The starting design was a 120-residue nanobody (VHH) directed at a DUF222 domain-containing protein from Streptomyces.

Target sequence: MNTTTRALNQAEILVLIDAVLGWDLNGPGLPEPEIALGMVEDLTAYGRIAAGTLCTLCLSIPAHSAAGHGAQATLSEASRRLYLPPPHVTRRAVAHRAQNLARLCRALFRATAQVEEQARIARHTSQHVAQEGTPG

Starting nanobody: QVQLQESGGGLVQPGGSLRLSCAASGSITSRNLVGWYRQTPGNQRELVATIGSEGSTAYADSLKGRFTISRENAENTVYLQMNSLKPEDTAIYYCKYAMRIWPVRYESYWGQGTQVTVSS

This is the structural model for those sequences.
Amino acid sequence: MNTTTRALNQAEILVLIDAVLGWDLNGPGLPEPEIALGMVEDLTAYGRIAAGTLCTLCLSIPAHSAAGHGAQATLSEASRRLYLPPPHVTRRAVAHRAQNLARLCRALFRATAQVEEQARIARHTSQHVAQEGTPG
Amino acid sequence: QVQLQESGGGLVQPGGSLRLSCAASGSITSRNLVGWYRQTPGNQRELVATIGSEGSTAYADSLKGRFTISRENAENTVYLQMNSLKPEDTAIYYCKYAMRIWPVRYESYWGQGTQVTVSS
């Protein structure tokens, strides 16, 4: 199989997210539907990877933490929005789908950053509590 | 440069089938999107179906169910299977490759078109 499409790296996906979110859905500047559909593909592929990563990272923090709660809300949204059927093949419909996916990817980035910070804090707090005389 | 060769058009009776092919050669990027368009005299080209590099497809609502787009990436070839053809499907059919140059920029290439005529 010589044509496995390479997923965009994080820098590339951020450029794409910014461009997509800049579109005016009511304006004349929307890309042709097939180009926007390619962007939907890119955002979906990246979002699925990011959601999987976030799911795994959540295993390293307390589920009841603010970051854990936020991540579960984001993952619940991702489980629906990353598997929708294809949009109608009009400029506006495909662009709208791309924008919704771009917002989801941003939410996944934010949730991931929050979980990573909570994981660092949880490791530090667990070590600190153990050193200060956790009974056991 | 990229060159596109459409084939498979022709004359067919209503209810018949045709399979269009679009073979691309030259500097083909792995990240490309292909659309089939059709055009009747006096009208703008209309998108019929599109397929992404990962095989995602989308179709014009009025054509869903009768037409199927597919691709063979090893051969840089995209197909449009057209079934249950009607006289209103008579048009010149064009393939268009949109190739990613930058994360948000594409370069597009059009084929020369292949005539499909559905007539008794």
């Amino acid at each position: 199989m010589n044509t496995t499409t390479r997923a965009l790296n994080q820098a590339e996906i951020l450029v794409l997210i910014d461009a997509v979110l800049g579109w005016d859905l009511n304006g004349p500047g929307l890309p042709e539907p097939e180009i926007a559909l390619g962007m939907v593909e890119d955002l979906t592929a990246y979002g699925r990877i990011a959601a999987g990563t976030l799911c795994t990272l959540c295993l390293s923090i307390p589920a009841h933490s603010a970051a854990g709660h936020g991540a579960q809300a984001t993952l619940s949204e991702a489980s629906r929005r990353l598997y929708l059927p294809p949009p109608h093949v009009t400029r506006r419909a495909v662009a709208h789908r791309a924008q919704n996916l771009a917002r989801l990817c941003r939410a996944l980035f934010r949730a991931t950053a929050q979980v990573e910070e909570q994981a660092r804090i949880a490791r530090h707090t667990s070590q600190h509590v153990a050193q200060e005389g956790t009974p056991g | 440069q990229v060159q596109l060769q459409e084939s498979g058009g022709g004359l067919v009776q209503p209810g018949g089938s045709l399979r269009l092919s679009c073979a691309a050669s030259g500097s083909i990027t792995s990240r490309n999107l292909v659309g089939w368009y059709r055009q009747t005299p006096g009208n703008q080209r209309e998108l019929v179906a599109t397929i992404g590099s990962e095989g995602s497809t989308a179709y014009a609502d009025s054509l869903k169910g009768r037409f199927t787009i597919s691709r063979e990436n090893a051969e840089n070839t995209v197909y449009l299977q057209m079934n249950s053809l009607k006289p209103e499907d008579t048009a010149i059919y064009y393939c268009k490759y949109a190739m990613r140059i930058w994360p948000v920029r594409y370069e597009s290439y059009w084929g020369q078109g292949t005539q499909v005529t559905v007539s008794s």

All structures and outcomes below were predicted computationally, without experimental verification. Residues are numbered sequentially along each chain, not by an antibody scheme.

The nanobody sat on a largely helical surface. Its CDR1 Arg31 and CDR3 Arg100 formed salt bridges with target Asp42, while its framework Tyr37 and CDR3 Lys96 engaged target Glu34. CDR2 lay against target Leu37 and Glu41, and CDR3 covered the target's hydrophobic Val15, Leu16, Ala19 and Ile35. Each round mutated the best design so far, termed the parent.

## Round 1

The CDR3 mutation p.Ser108His scored below the parent. Binder Ser108 had only grazed target Ile35, and the variant could not be placed reliably, leaving the cause unclear.

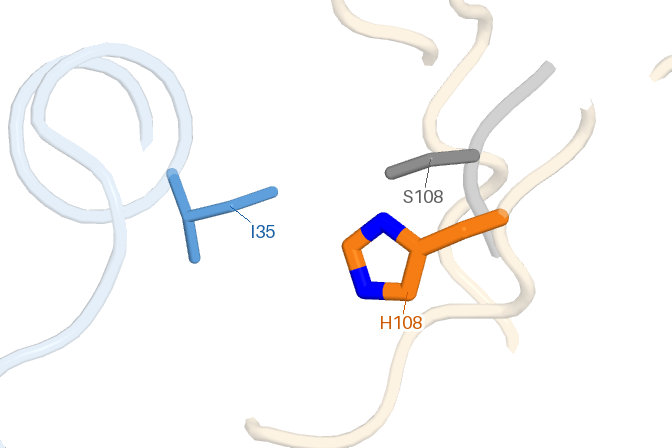
Binder p.Ser108His near target Ile35, with the old side chain gray, the new one orange and the target blue. The close-ups each come from a single predicted structure, whose polar contacts are dashed; only those that persist from model to model count as bonds in the text.

## Round 2

With p.Ser30Asp/p.Glu54Leu, the modelled interface improved greatly, and the variant became the parent. CDR1 position 30 remained marginal to target Thr5. In CDR2, Leu54 still packed against target Glu41, and the backbones of binder Leu54 and Gly55 gained hydrogen bonds to it. Removing an acid beside another acid plausibly helped, although neither mutation was tested alone.

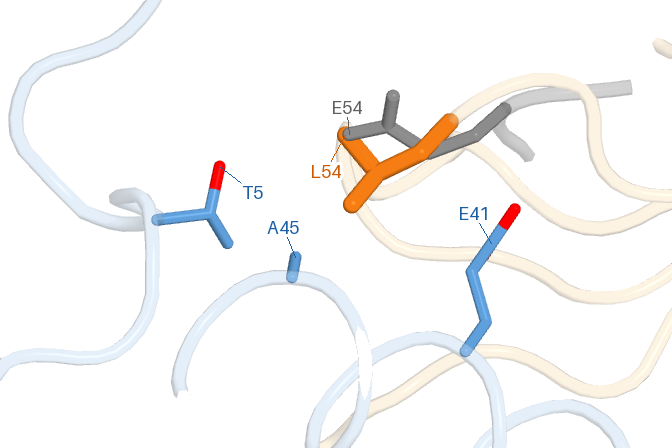
Binder p.Glu54Leu with target Thr5, Glu41 and Ala45.

## Round 3

The pair p.Gly55Pro/p.Tyr106His was predicted to weaken binding markedly. Binder position 55 lost its backbone hydrogen bond to target Glu41, consistent with proline lacking an amide hydrogen. CDR3 His106 retained the tyrosine's contact with target Ile35, but its smaller, more polar ring may also have contributed.

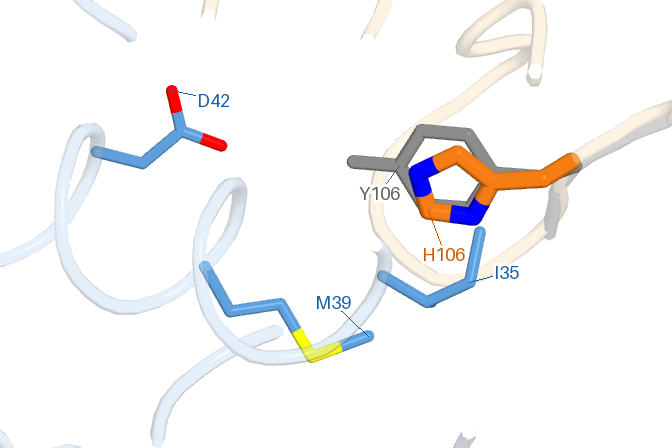
Binder p.Tyr106His with target Ile35, Met39 and Asp42.

## Round 4

Introducing p.Gly55Thr left the modelled interface about as good as the parent's, and the parent was retained. Threonine preserved the backbone hydrogen bond to target Glu41, suggesting that this CDR2 position tolerated a side chain provided its amide stayed available.

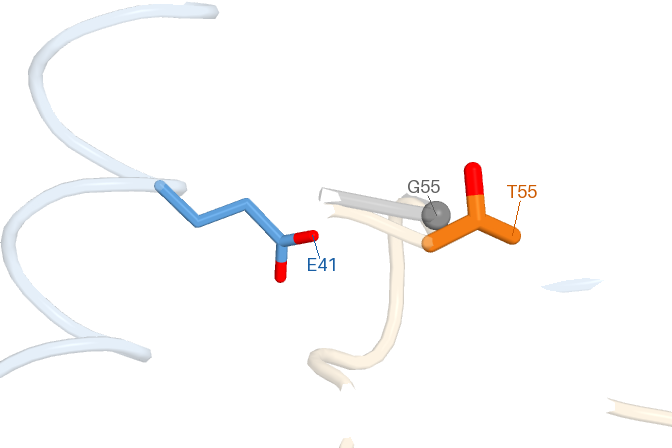
Binder p.Gly55Thr beside target Glu41.

## Round 5

Under p.Leu54Asp/p.Trp102Asp, the modelled interface deteriorated. Binder Asp54 put negative charge back beside target Glu41, and the backbone hydrogen bonds from binder positions 54 and 55 disappeared, suggesting repulsion. CDR3 position 102 also lost its faint contact with target Val15, so the effects could not be separated.

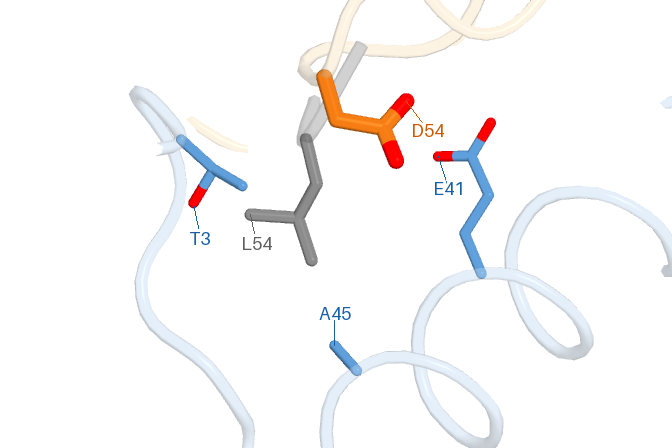
Binder p.Leu54Asp with target Thr3, Glu41 and Ala45.

## Round 6

The variant p.Ala58Leu/p.Arg100Tyr scored above the parent and replaced it. In CDR2, Ala58 had touched target Leu37, whereas the larger leucine reached the nonpolar Pro87 and Val89 in a target loop. Binder position 100 exchanged its salt bridge to target Asp42 for packing against Leu8 and a hydrogen bond to Glu12. Either mutation could have supplied the gain.

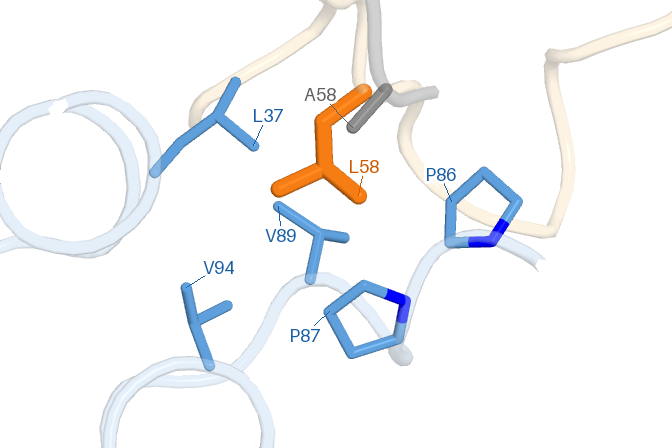
Binder p.Ala58Leu with target Leu37, Pro86, Pro87, Val89 and Val94.

## Round 7

The mutation p.Tyr100Lys scored roughly level with the parent and was not adopted. Lysine gave up the contacts with target Leu8 and Glu12 but restored the salt bridge to Asp42. Aromatic packing and charge pairing thus appeared comparably useful here.

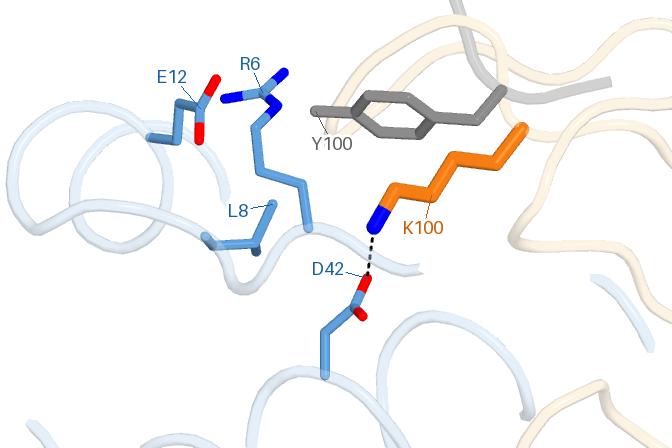
Binder p.Tyr100Lys with target Arg6, Leu8, Glu12 and Asp42.

## Round 8

Together, p.Ser53Asp/p.Tyr106Asn were expected to hurt substantially. CDR2 Asp53 kept the backbone hydrogen bond to target Glu41 and added another to Thr5, but brought its carboxylate close to that glutamate. Binder Asn106 still met target Ile35, while binder Arg31 lost its hold on target Arg6 and Leu8. Repulsion and poorer hydrophobic cover were both plausible causes.

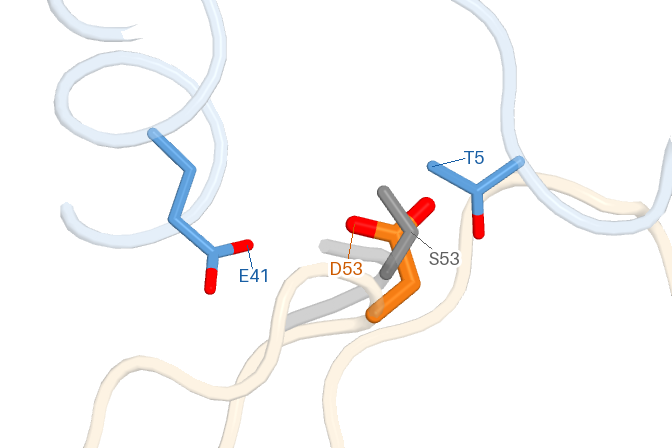
Binder p.Ser53Asp beside target Thr5 and Glu41.

## Round 9

In CDR2, p.Gly52Lys scored far below the parent. The glycine had lightly touched target Leu37 and Glu41, and no dependable arrangement emerged with lysine. There may have been too little room for a long side chain against the helix.

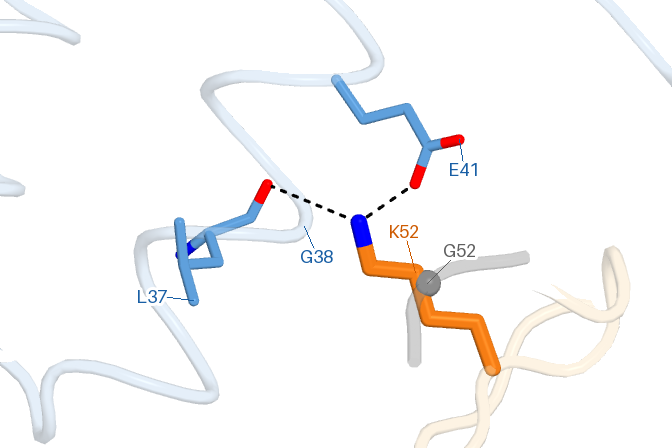
Binder p.Gly52Lys with target Leu37, Gly38 and Glu41.

## Round 10

The combination p.Asp30Glu/p.Thr57Val left predicted binding essentially unchanged and was not carried forward. Binder position 30 traded a backbone hydrogen bond to target Thr5 for packing against it. CDR2 Val57, like the threonine, merely brushed target Pro86. Both sites seemed tolerant of modest changes.

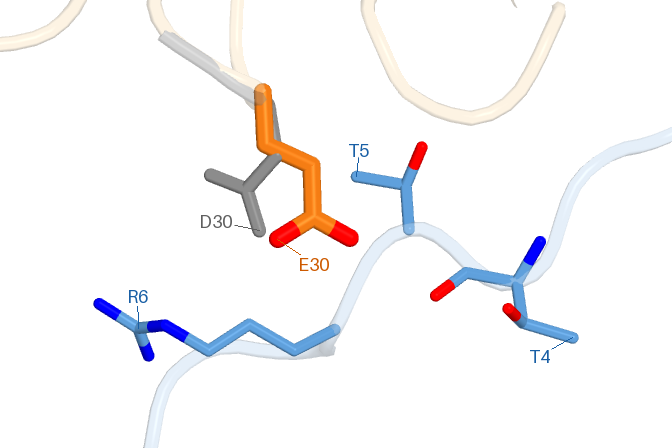
Binder p.Asp30Glu with target Thr4, Thr5 and Arg6.

## Round 11

The pair p.Ser56Arg/p.Pro103Arg was predicted to weaken binding. CDR2 Arg56 lost the serine's side-chain hydrogen bond to target Glu41 and approached the likewise positive target Arg48. In CDR3, Arg103 retained contact with target Val15 but not Glu12, and binder Tyr100 disengaged from target Leu8 and Glu12. Either loop could have been responsible.

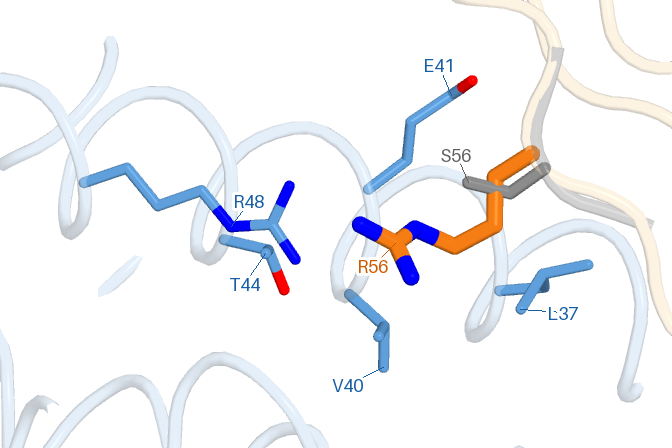
Binder p.Ser56Arg with target Leu37, Glu41 and Arg48.

## Round 12

After p.Arg31Tyr/p.Leu54Tyr, the modelled interface deteriorated sharply. Binder Arg31 had engaged target Arg6, Leu8 and Asp42, and binder Leu54 had rested against target Thr5 and Glu41. The variant's placement was uncertain, so loss of the salt bridge and added aromatic bulk remained tentative explanations.

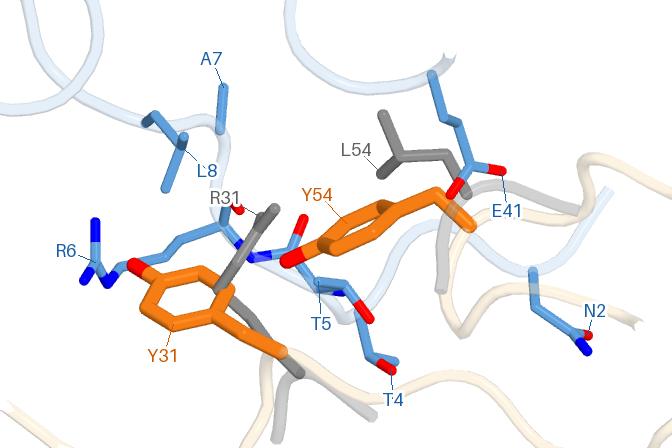
Binder p.Arg31Tyr/p.Leu54Tyr overlaid on the parent's pose, near target Thr5, Arg6, Leu8 and Glu41.

## Round 13

The variant p.Leu54Thr/p.Val104Ala scored below the parent. Binder Thr54 gained a side-chain hydrogen bond to target Glu41 but stopped packing against Thr5. CDR3 Ala104 scarcely reached target Leu16, Ala19 and Met39, which valine had covered, and binder Tyr100 again lost its contacts. Reduced hydrophobic packing may have outweighed the new bond.

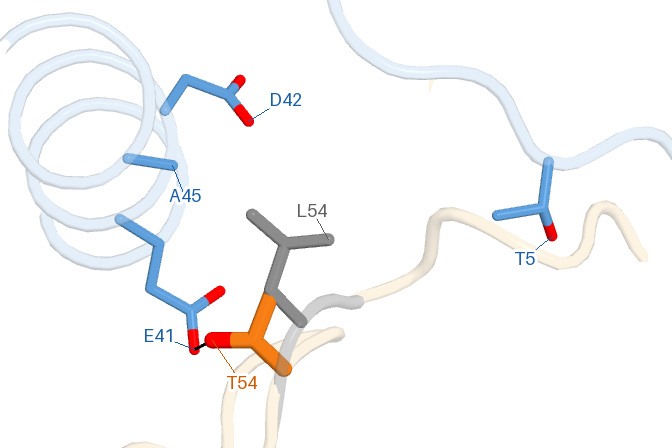
Binder p.Leu54Thr with target Thr5, Glu41, Asp42 and Ala45.

## Round 14

Combining p.Leu33Ile/p.Tyr106Met was expected to hurt considerably. CDR1 position 33 shifted from target Ile35 and Gly38 to Glu34 and Leu37. Binder Met106 still touched target Ile35, while binder Tyr100 left target Leu8 and Glu12 for the Ile35 backbone. The ring of binder Tyr106 may have supported CDR3, but its role was not isolated.

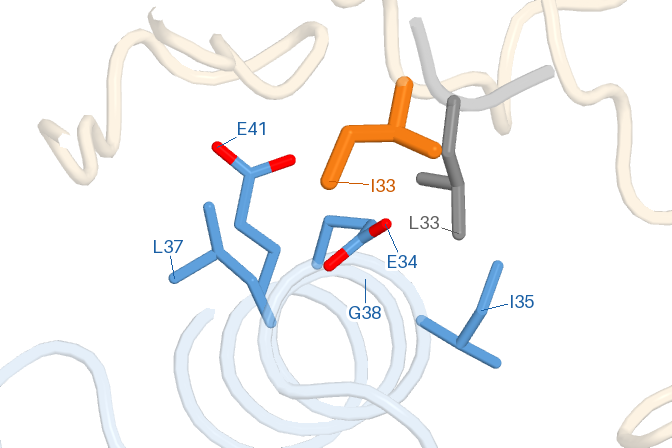
Binder p.Leu33Ile with target Glu34, Ile35, Leu37 and Gly38.

## Round 15

On its own, p.Leu33Val was predicted to strengthen binding, and the variant became the parent. Valine kept the contact with target Ile35 and packed against Glu34 instead of Gly38. The shorter side chain presumably fitted the helix better, even though binder Arg31 now lay near the like charge of target Arg6.

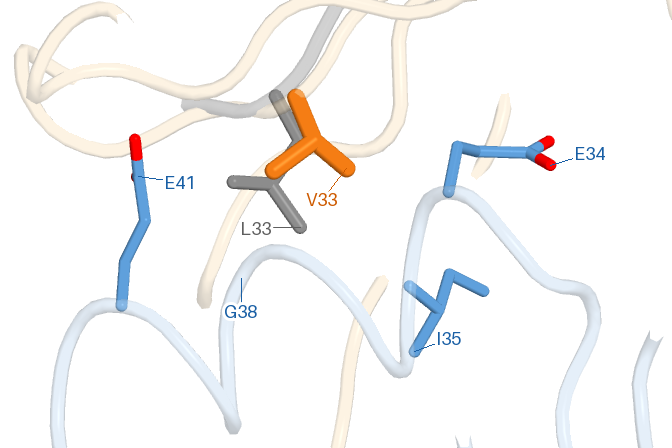
Binder p.Leu33Val with target Glu34, Ile35, Gly38 and Glu41.

## Round 16

With p.Ser56Ile/p.Tyr59Ser in CDR2, the modelled interface deteriorated. Binder Ile56 reached target Pro86 but lacked the hydroxyl that had bonded to Glu41, a likely cost. Binder position 59 remained peripheral to target Val89, and binder Val33 lost its packing against target Ile35.

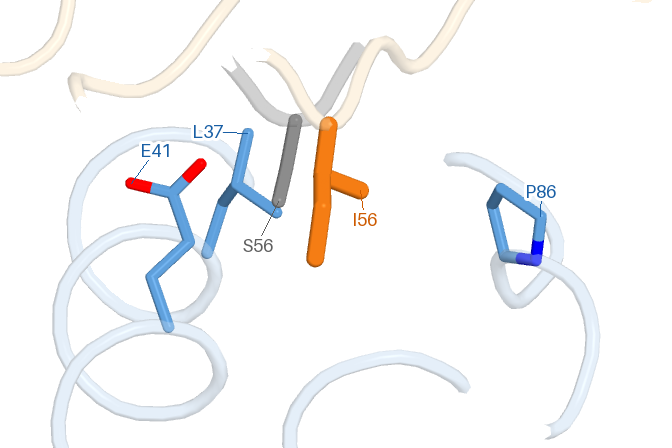
Binder p.Ser56Ile with target Leu37, Glu41 and Pro86.

## Round 17

The pair p.Gly55Thr/p.Lys96Tyr scored far below the parent, and no reliable complex was obtained. Binder Gly55 had hydrogen-bonded to target Glu41, and binder Lys96 had formed a salt bridge with target Glu34. Because p.Gly55Thr had been neutral in an earlier parent, replacing the lysine was the likelier cause.

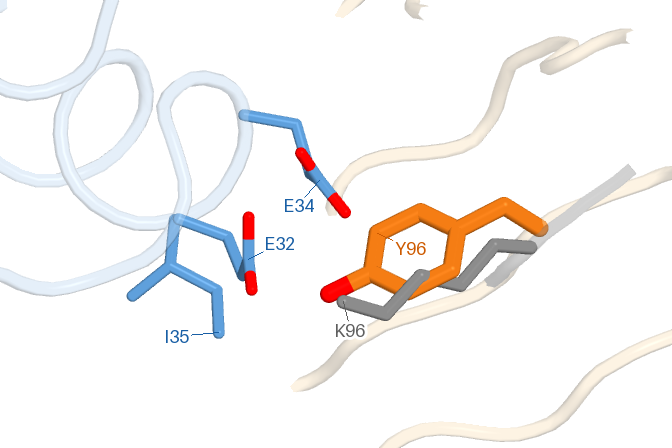
Binder p.Lys96Tyr overlaid on the parent's pose, near target Glu32, Glu34 and Ile35.

## Final design and target preferences

The best design, from round 15, carried p.Ser30Asp/p.Leu33Val/p.Glu54Leu/p.Ala58Leu/p.Arg100Tyr. It scored far above the start, with a confidently predicted interface.

Final nanobody: QVQLQESGGGLVQPGGSLRLSCAASGSITDRNVVGWYRQTPGNQRELVATIGSLGSTLYADSLKGRFTISRENAENTVYLQMNSLKPEDTAIYYCKYAMYIWPVRYESYWGQGTQVTVSS

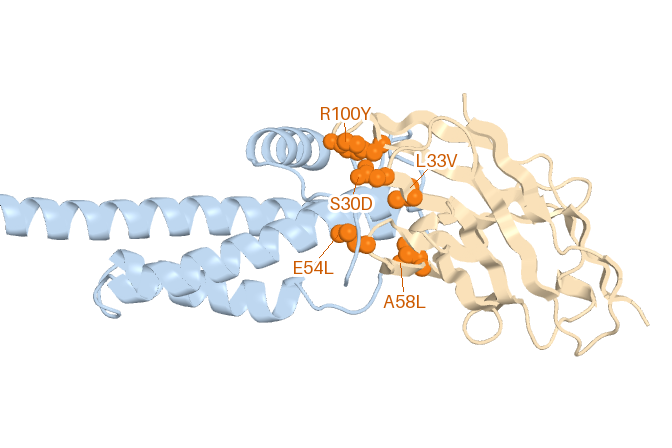
The final complex, with the target pale blue, the binder pale orange and the mutated side chains as orange spheres.

The predictions favored a binder that complemented the target's acidic helix: binder Arg31 opposite target Asp42, binder Lys96 and Tyr37 at target Glu34, and the CDR2 backbone at positions 53 to 56, with the Ser56 hydroxyl, around target Glu41. They also favored nonpolar packing, with binder Val33 against the helix, Leu54 beside target Thr5, binder Leu58 against the target's Pro86 to Val89 loop, binder Val104 on target Leu16, Ala19 and Met39, and binder Tyr106 over target Ile35. Binder position 100 accepted tyrosine or lysine, and 55 accepted glycine or threonine.

On the binder, the predictions disfavored lysine at 52 and histidine at 108. Less certainly, because the evidence came from paired mutations, they disfavored acids at 53 or 54, proline at 55, a smaller side chain at 104, and replacement of Arg31, Ser56, Lys96 or Tyr106.